The starting design was a nanobody set against a bacterial HicB family antitoxin from a toxin-antitoxin system. The structures and binding effects described here all came from prediction, not measurement.

Target: MNTMTLDGFTAIITYDPDKDWFRGVIQGLNGTADFHGRSPEELRREFKASLDFFRAMCEKHGRPVRKPASGKFMVLMSPELHELAATAAQAEGTSLNALVERAIRHELSGH

Starting binder: QVQLVESGGGSAQPGGSLRLSCAVSGSISNVEIVGWFRQAPGKQRELVARIDIESGDTNYADSVKGRFTISRDNGWNTVYLQSNSLKPEDSAVYYCNVYLYYAESGAVLSYWGQGTQVTVSS

Numbering runs sequentially along each chain, without an antibody scheme. The binder's CDR3 lay along a target strand, where Gly106, Val108 and Ser110 made backbone hydrogen bonds to target Thr32 and Asp34. Binder Ile33, Tyr99, Tyr101 and Val108 surrounded Phe53 on a target helix. Binder Glu32 and Glu54 formed salt bridges with target Lys60, and framework residues reached target Trp21, Glu42 and Arg45.

## Tyr101Lys

Compared with the starting design, the binder carrying Tyr101Lys showed a predicted loss of affinity. The tyrosine had rested against target Phe53, Met57 and His61, whereas the mutant could not be placed reliably. A flexible, charged side chain probably suited this largely nonpolar patch poorly.

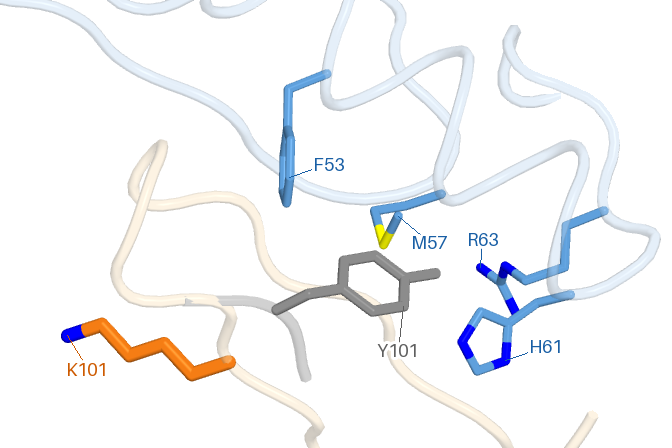
Tyr101Lys, with the old side chain in gray, the new one in orange, and target Phe53, Met57, His61 and Arg63 in blue. These views use one predicted model apiece and draw its polar contacts as dashes; the text counts only contacts that most of the models share.

## Tyr101Phe

Once Tyr101Phe was made, the binder was predicted to grip the target more tightly. The ring kept its three partners and also reached target Phe54 and Arg63. Removing the hydroxyl may have let it settle more closely among nonpolar groups. This became the best design so far.

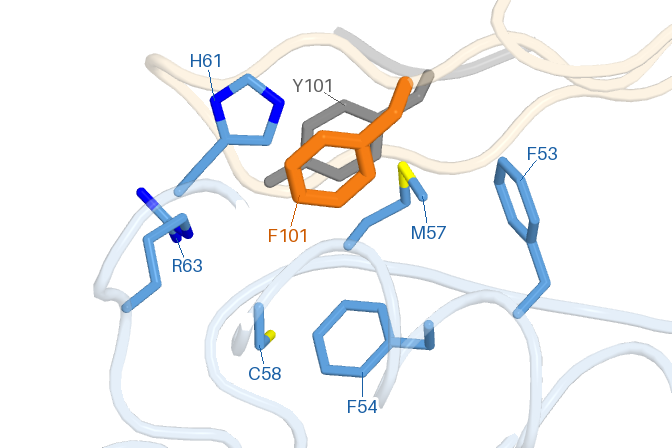
Tyr101Phe beside target Phe53, Phe54, Met57, His61 and Arg63.

## Gly106Ser

When Gly106Ser was introduced, the modelled complex was weaker. Serine kept the backbone bond to target Thr32 and added a hydrogen bond to target Arg63, but binder Phe101 lost touch with that arginine. The new bond perhaps did not repay the disturbance, and glycine stayed.

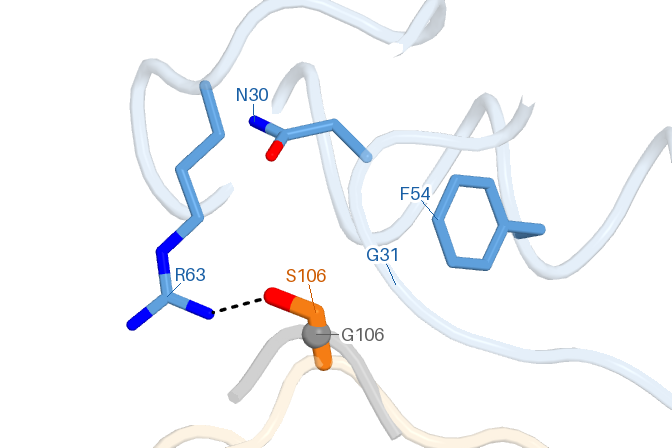
Gly106Ser near target Asn30, Gly31, Phe54 and Arg63.

## Val31Ile, Glu32Tyr and Tyr99Lys

For predicted binding, Val31Ile, Glu32Tyr and Tyr99Lys together were beneficial. Ile31 reached target Phe53 and Met57, where valine had made no steady contact. Tyr32 gave up the glutamate's Met57 contact and Lys60 salt bridge and only grazed Phe53. Lys99 kept the tyrosine's contact with Phe53, lay along target Ala49 and Ser50, and paired with target Glu46. No single mutation could be credited, and all three were carried forward.

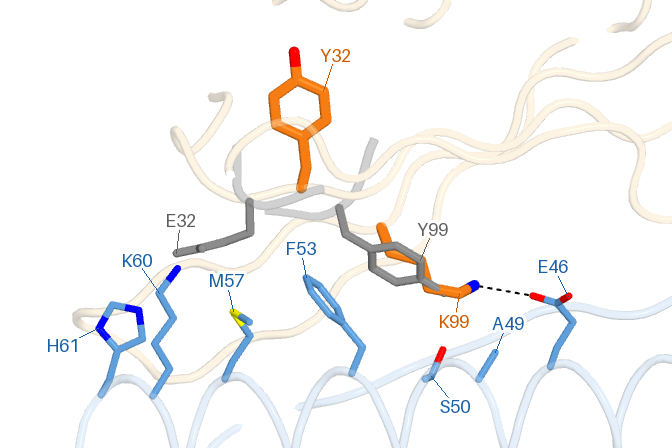
Tyr99Lys and Glu32Tyr with target Glu46, Ala49, Ser50, Phe53, Met57 and Lys60.

## Leu100Trp

The prediction for Leu100Trp was improved binding. Both side chains merely brushed target Phe53, so local contacts did not explain the gain. Elsewhere, binder Gln44 and Leu47 newly met target Ser39 and Arg45, respectively. The mutant became the best design so far.

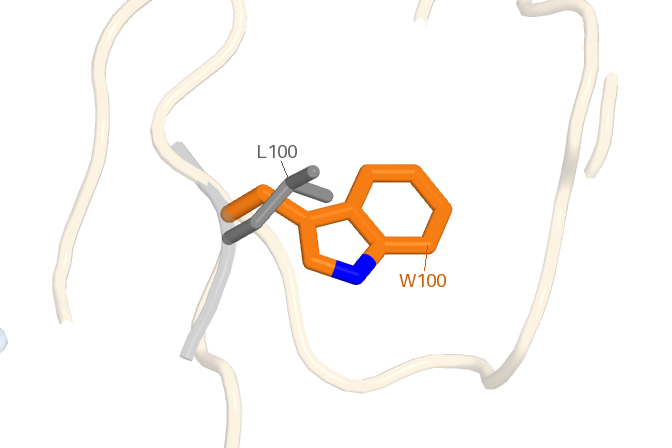
Leu100Trp, with no target residue close enough to be drawn.

## Phe101Leu, Gly106Arg and Ser110Glu

Judged against the best design so far, the mutant with Phe101Leu, Gly106Arg and Ser110Glu had a far looser predicted hold. No dependable binding arrangement emerged. It had removed the ring beside target Phe53 and placed large, charged residues at two positions bonded to the target strand. Any of these could have contributed, and none was kept.

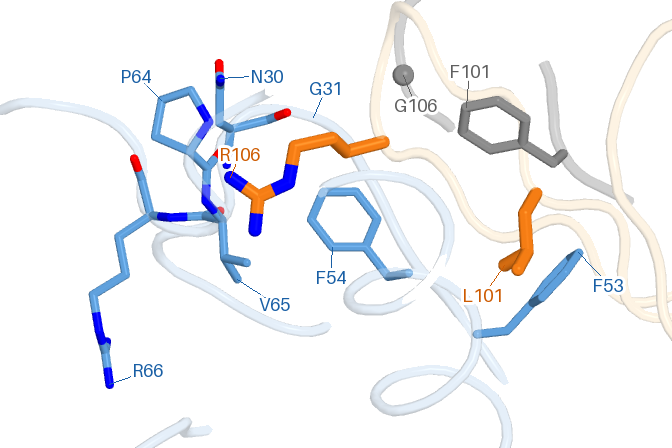
Gly106Arg and Phe101Leu, laid onto the earlier design's pose, near target Asn30, Gly31, Phe53 and Phe54.

## Val108Leu

The binder carrying Val108Leu showed a large predicted loss of affinity. Leucine still touched target Ala33, Phe53 and Phe54, but of valine's backbone bonds to target Thr32 and Asp34, only the first survived. Valine is compact and favors extended backbone, so it probably fitted better between strand and helix. It was retained.

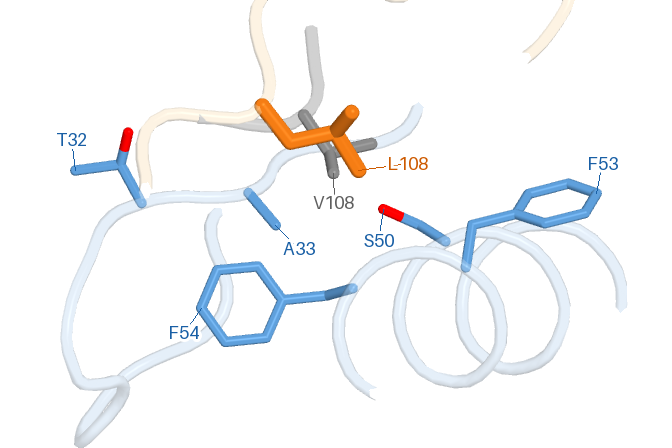
Val108Leu among target Thr32, Ala33, Ser50, Phe53 and Phe54.

## Asp52Asn and Trp100Leu

With Asp52Asn and Trp100Leu, the binder was predicted to grip more tightly, and both were carried forward. Asn52 lost the aspartate's faint contact with target Phe53, position 100 stayed peripheral, and binder Trp112 gained a hydrogen bond to target His36. Because leucine was restored, this mutant differed from the earlier, lower-ranked Leu100 design only by Asp52Asn. That pointed to the asparagine as helpful, although its own contacts offered no reason.

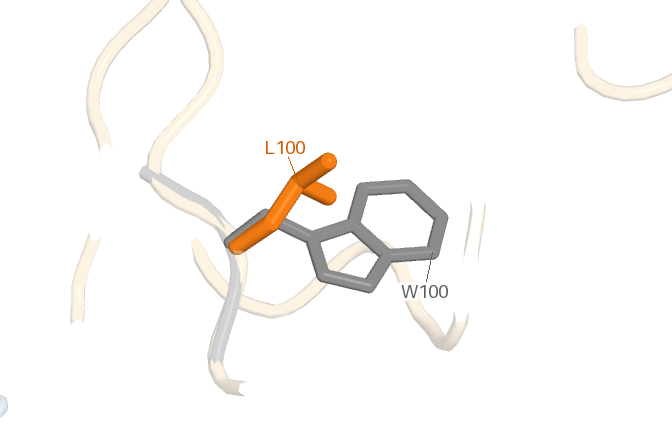
Trp100Leu, with no target residue near enough to appear.

## Lys99Tyr

When Lys99Tyr was introduced, the modelled complex was about as tight as before. Tyrosine replaced the salt bridge to target Glu46 with hydrogen bonds, stayed against target Ser50 and Phe53, and reached target Phe35. Either residue could apparently combine nonpolar contact with a polar tip for Glu46. Lysine stayed.

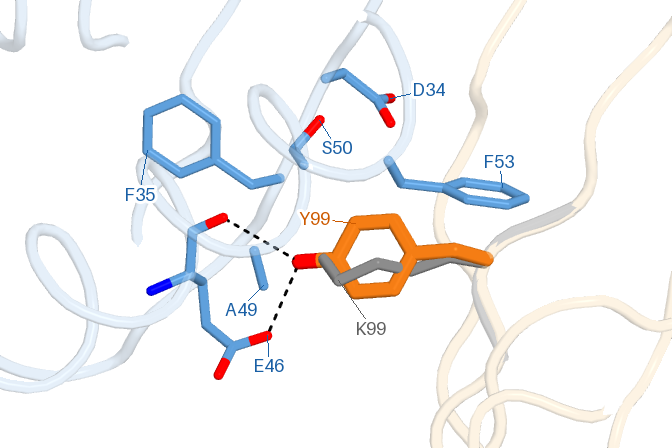
Lys99Tyr with target Phe35, Glu46, Ala49, Ser50 and Phe53.

## Val108Tyr

For predicted binding, Val108Tyr was detrimental. Tyrosine preserved the backbone bonds to target Thr32 and Asp34 but traded target Phe54 for Ser50. The binder shifted, and its Ile33 left Phe53. As with leucine, a larger side chain seemed to fit poorly, so valine remained.

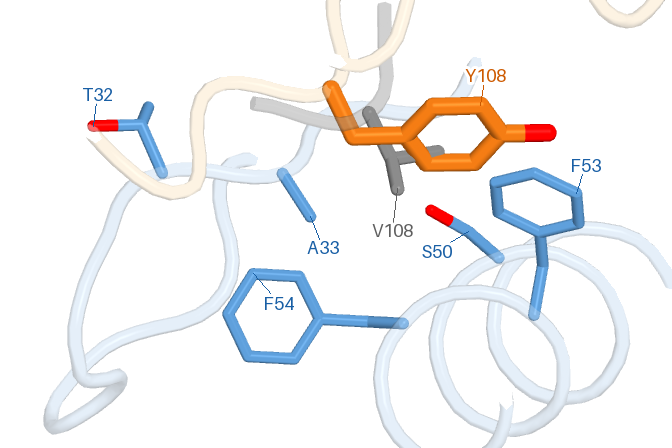
Val108Tyr among target Thr32, Ala33, Ser50, Phe53 and Phe54.

## Tyr32Trp, Phe101Arg and Leu109Phe

The prediction for Tyr32Trp, Phe101Arg and Leu109Phe together was severely impaired binding, and they were dropped. The mutant's position on the target was uncertain. Binder Tyr32 and Leu109 had made only marginal contacts, while Phe101 had covered target Phe53, Met57 and His61. The earlier lysine result made a charge at 101 a plausible cause, though it was not isolated here.

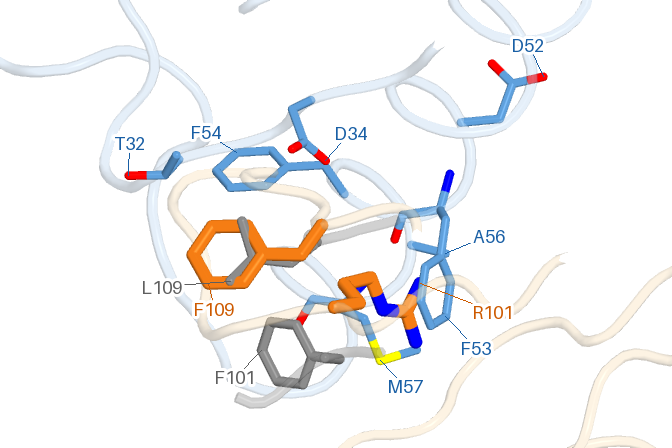
Leu109Phe and Phe101Arg, laid onto the earlier design's pose, near target Thr32, Asp34, Phe53, Phe54 and Met57.

## Arg50Tyr

Against the best design so far, the Arg50Tyr mutant's predicted hold was far looser. Arginine had formed a salt bridge with target Glu46, whereas tyrosine found no steady partner. Binder Phe37 also left Glu46, and binder Gln39 lost its hydrogen bond to target Arg38. The charge pair probably helped seat this side of the binder, and arginine was kept.

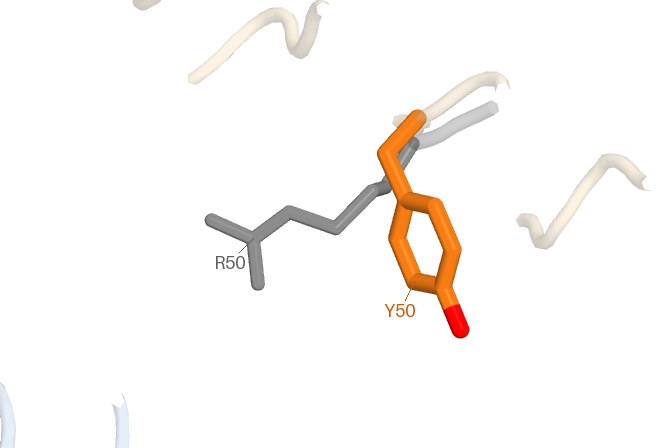
Arg50Tyr, with the old binder laid onto the new pose and no target residue close enough to be drawn.

## Glu54Gly

The binder carrying Glu54Gly showed essentially no change in predicted affinity. Glycine gave up the salt bridge to target Lys60, suggesting that this pair contributed little, as is common when water competes for the charges. The mutation was not adopted.

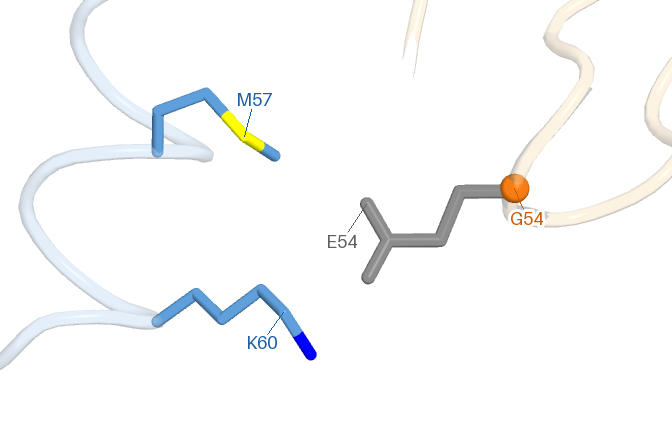
Glu54Gly near target Met57 and Lys60.

## Asn97Arg, Phe101Trp and Ala107Tyr

Once Asn97Arg, Phe101Trp and Ala107Tyr were made, the predicted grip was about as tight as before. Trp101 kept the phenylalanine's partners and added target Phe54. Positions 97 and 107 had scarcely met the target, but now Tyr107 lay against its Gly31 and Thr32, and Arg97 paired with its Glu46. Binder Arg50 lost its own bridge to Glu46, so one arginine may simply have stood in for the other. None was carried forward.

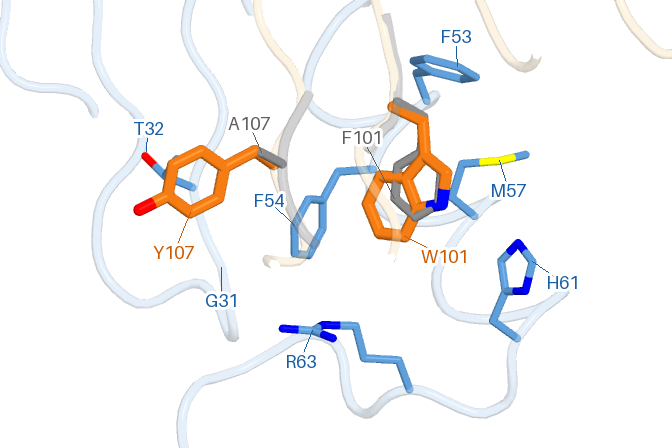
Phe101Trp and Ala107Tyr with target Gly31, Thr32, Phe53, Phe54, Met57 and His61.

## Ile33Arg and Ala103Gly

When Ile33Arg and Ala103Gly were introduced, the modelled complex was much weaker. Arg33 paired with target Glu46 in place of isoleucine's contact with Phe53, and the binder shifted. Position 103 stayed marginal near target Arg63. Lost nonpolar contact or a more flexible CDR3 could have been responsible, and both mutations were dropped.

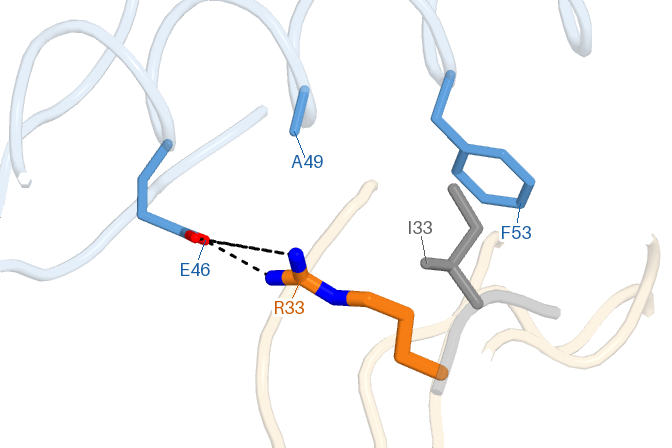
Ile33Arg with target Glu46, Ala49 and Phe53.

## Tyr32Asp, Lys99Tyr and Phe101Tyr

For predicted binding, Tyr32Asp, Lys99Tyr and Phe101Tyr together were strongly detrimental, and none was kept. All three sites had bordered target Phe53, and the mutant could not be positioned with confidence. Lys99Tyr alone had been neutral and Tyr101 had been less favorable than phenylalanine, but the aspartate's share was unknown.

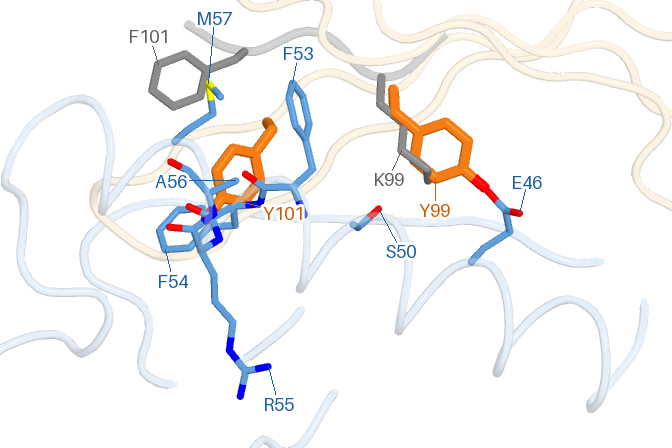
Lys99Tyr and Phe101Tyr, laid onto the earlier design's pose, near target Glu46, Ser50, Phe53, Phe54 and Met57.

## Phe101Leu

The prediction for Phe101Leu alone was impaired binding. Leucine still met target Phe53 and Met57 but no longer reached His61. Being nonpolar was apparently not enough without the ring's breadth, and phenylalanine stayed.

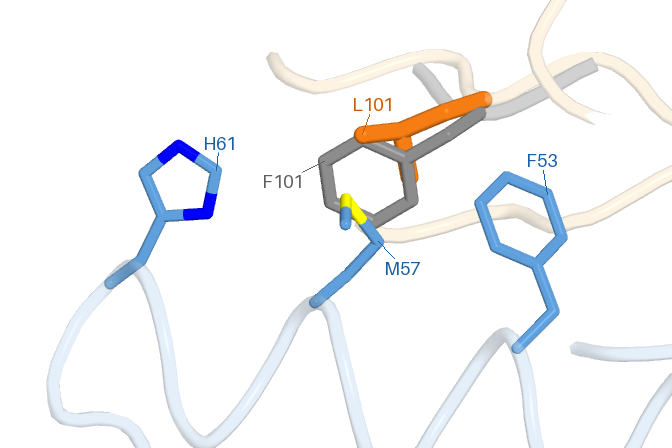
Phe101Leu beside target Phe53, Met57 and His61.

## Ser105Thr

The Ser105Thr mutant's predicted hold was neither firmer nor looser. Both residues only skimmed target Gly31 and Arg63, so the extra methyl group probably had little to act on. Serine was retained.

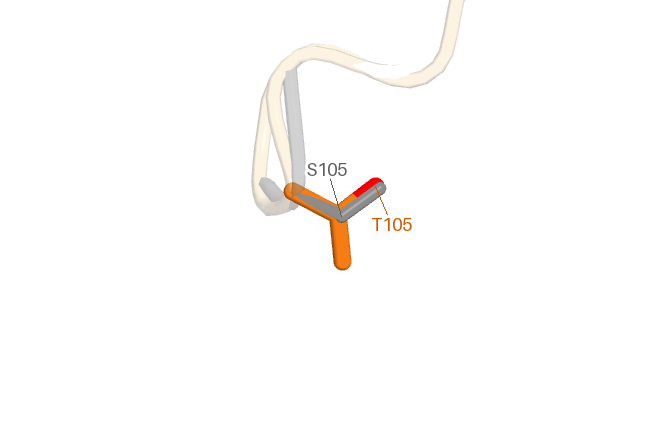
Ser105Thr, with no target residue close enough to be drawn.

## The resulting design and what the target favors

The best design overall carried Val31Ile, Glu32Tyr, Asp52Asn, Tyr99Lys and Tyr101Phe. It was predicted to bind far better than the start, with a confidently modelled interface.

Final binder: QVQLVESGGGSAQPGGSLRLSCAVSGSISNIYIVGWFRQAPGKQRELVARINIESGDTNYADSVKGRFTISRDNGWNTVYLQSNSLKPEDSAVYYCNVKLFYAESGAVLSYWGQGTQVTVSS

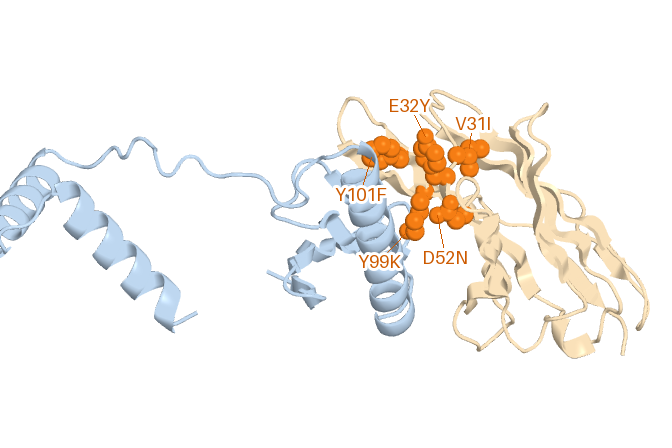
The whole final complex, with the target in pale blue, the binder in pale orange and the side chains that differ from the start as orange spheres.

The predictions favored nonpolar cover for target Phe53 and its neighbors, supplied by binder Ile33, Phe101 and Val108. Position 101 did best with phenylalanine, while tryptophan was tolerated in combination. Along the target strand, they favored small residues that preserved the backbone pairing, namely Gly106 and Val108, with Ser110 also bonded there.

Near target Glu46, the predictions favored a positive partner such as binder Arg50, and either lysine or tyrosine at 99. Asparagine was preferred to aspartate at binder position 52 for unclear reasons, while the changes at 54 and 105 mattered little. They argued against a positive charge or leucine at 101, extra bulk at 106 or 108, and removing Arg50 without supplying another salt bridge to Glu46.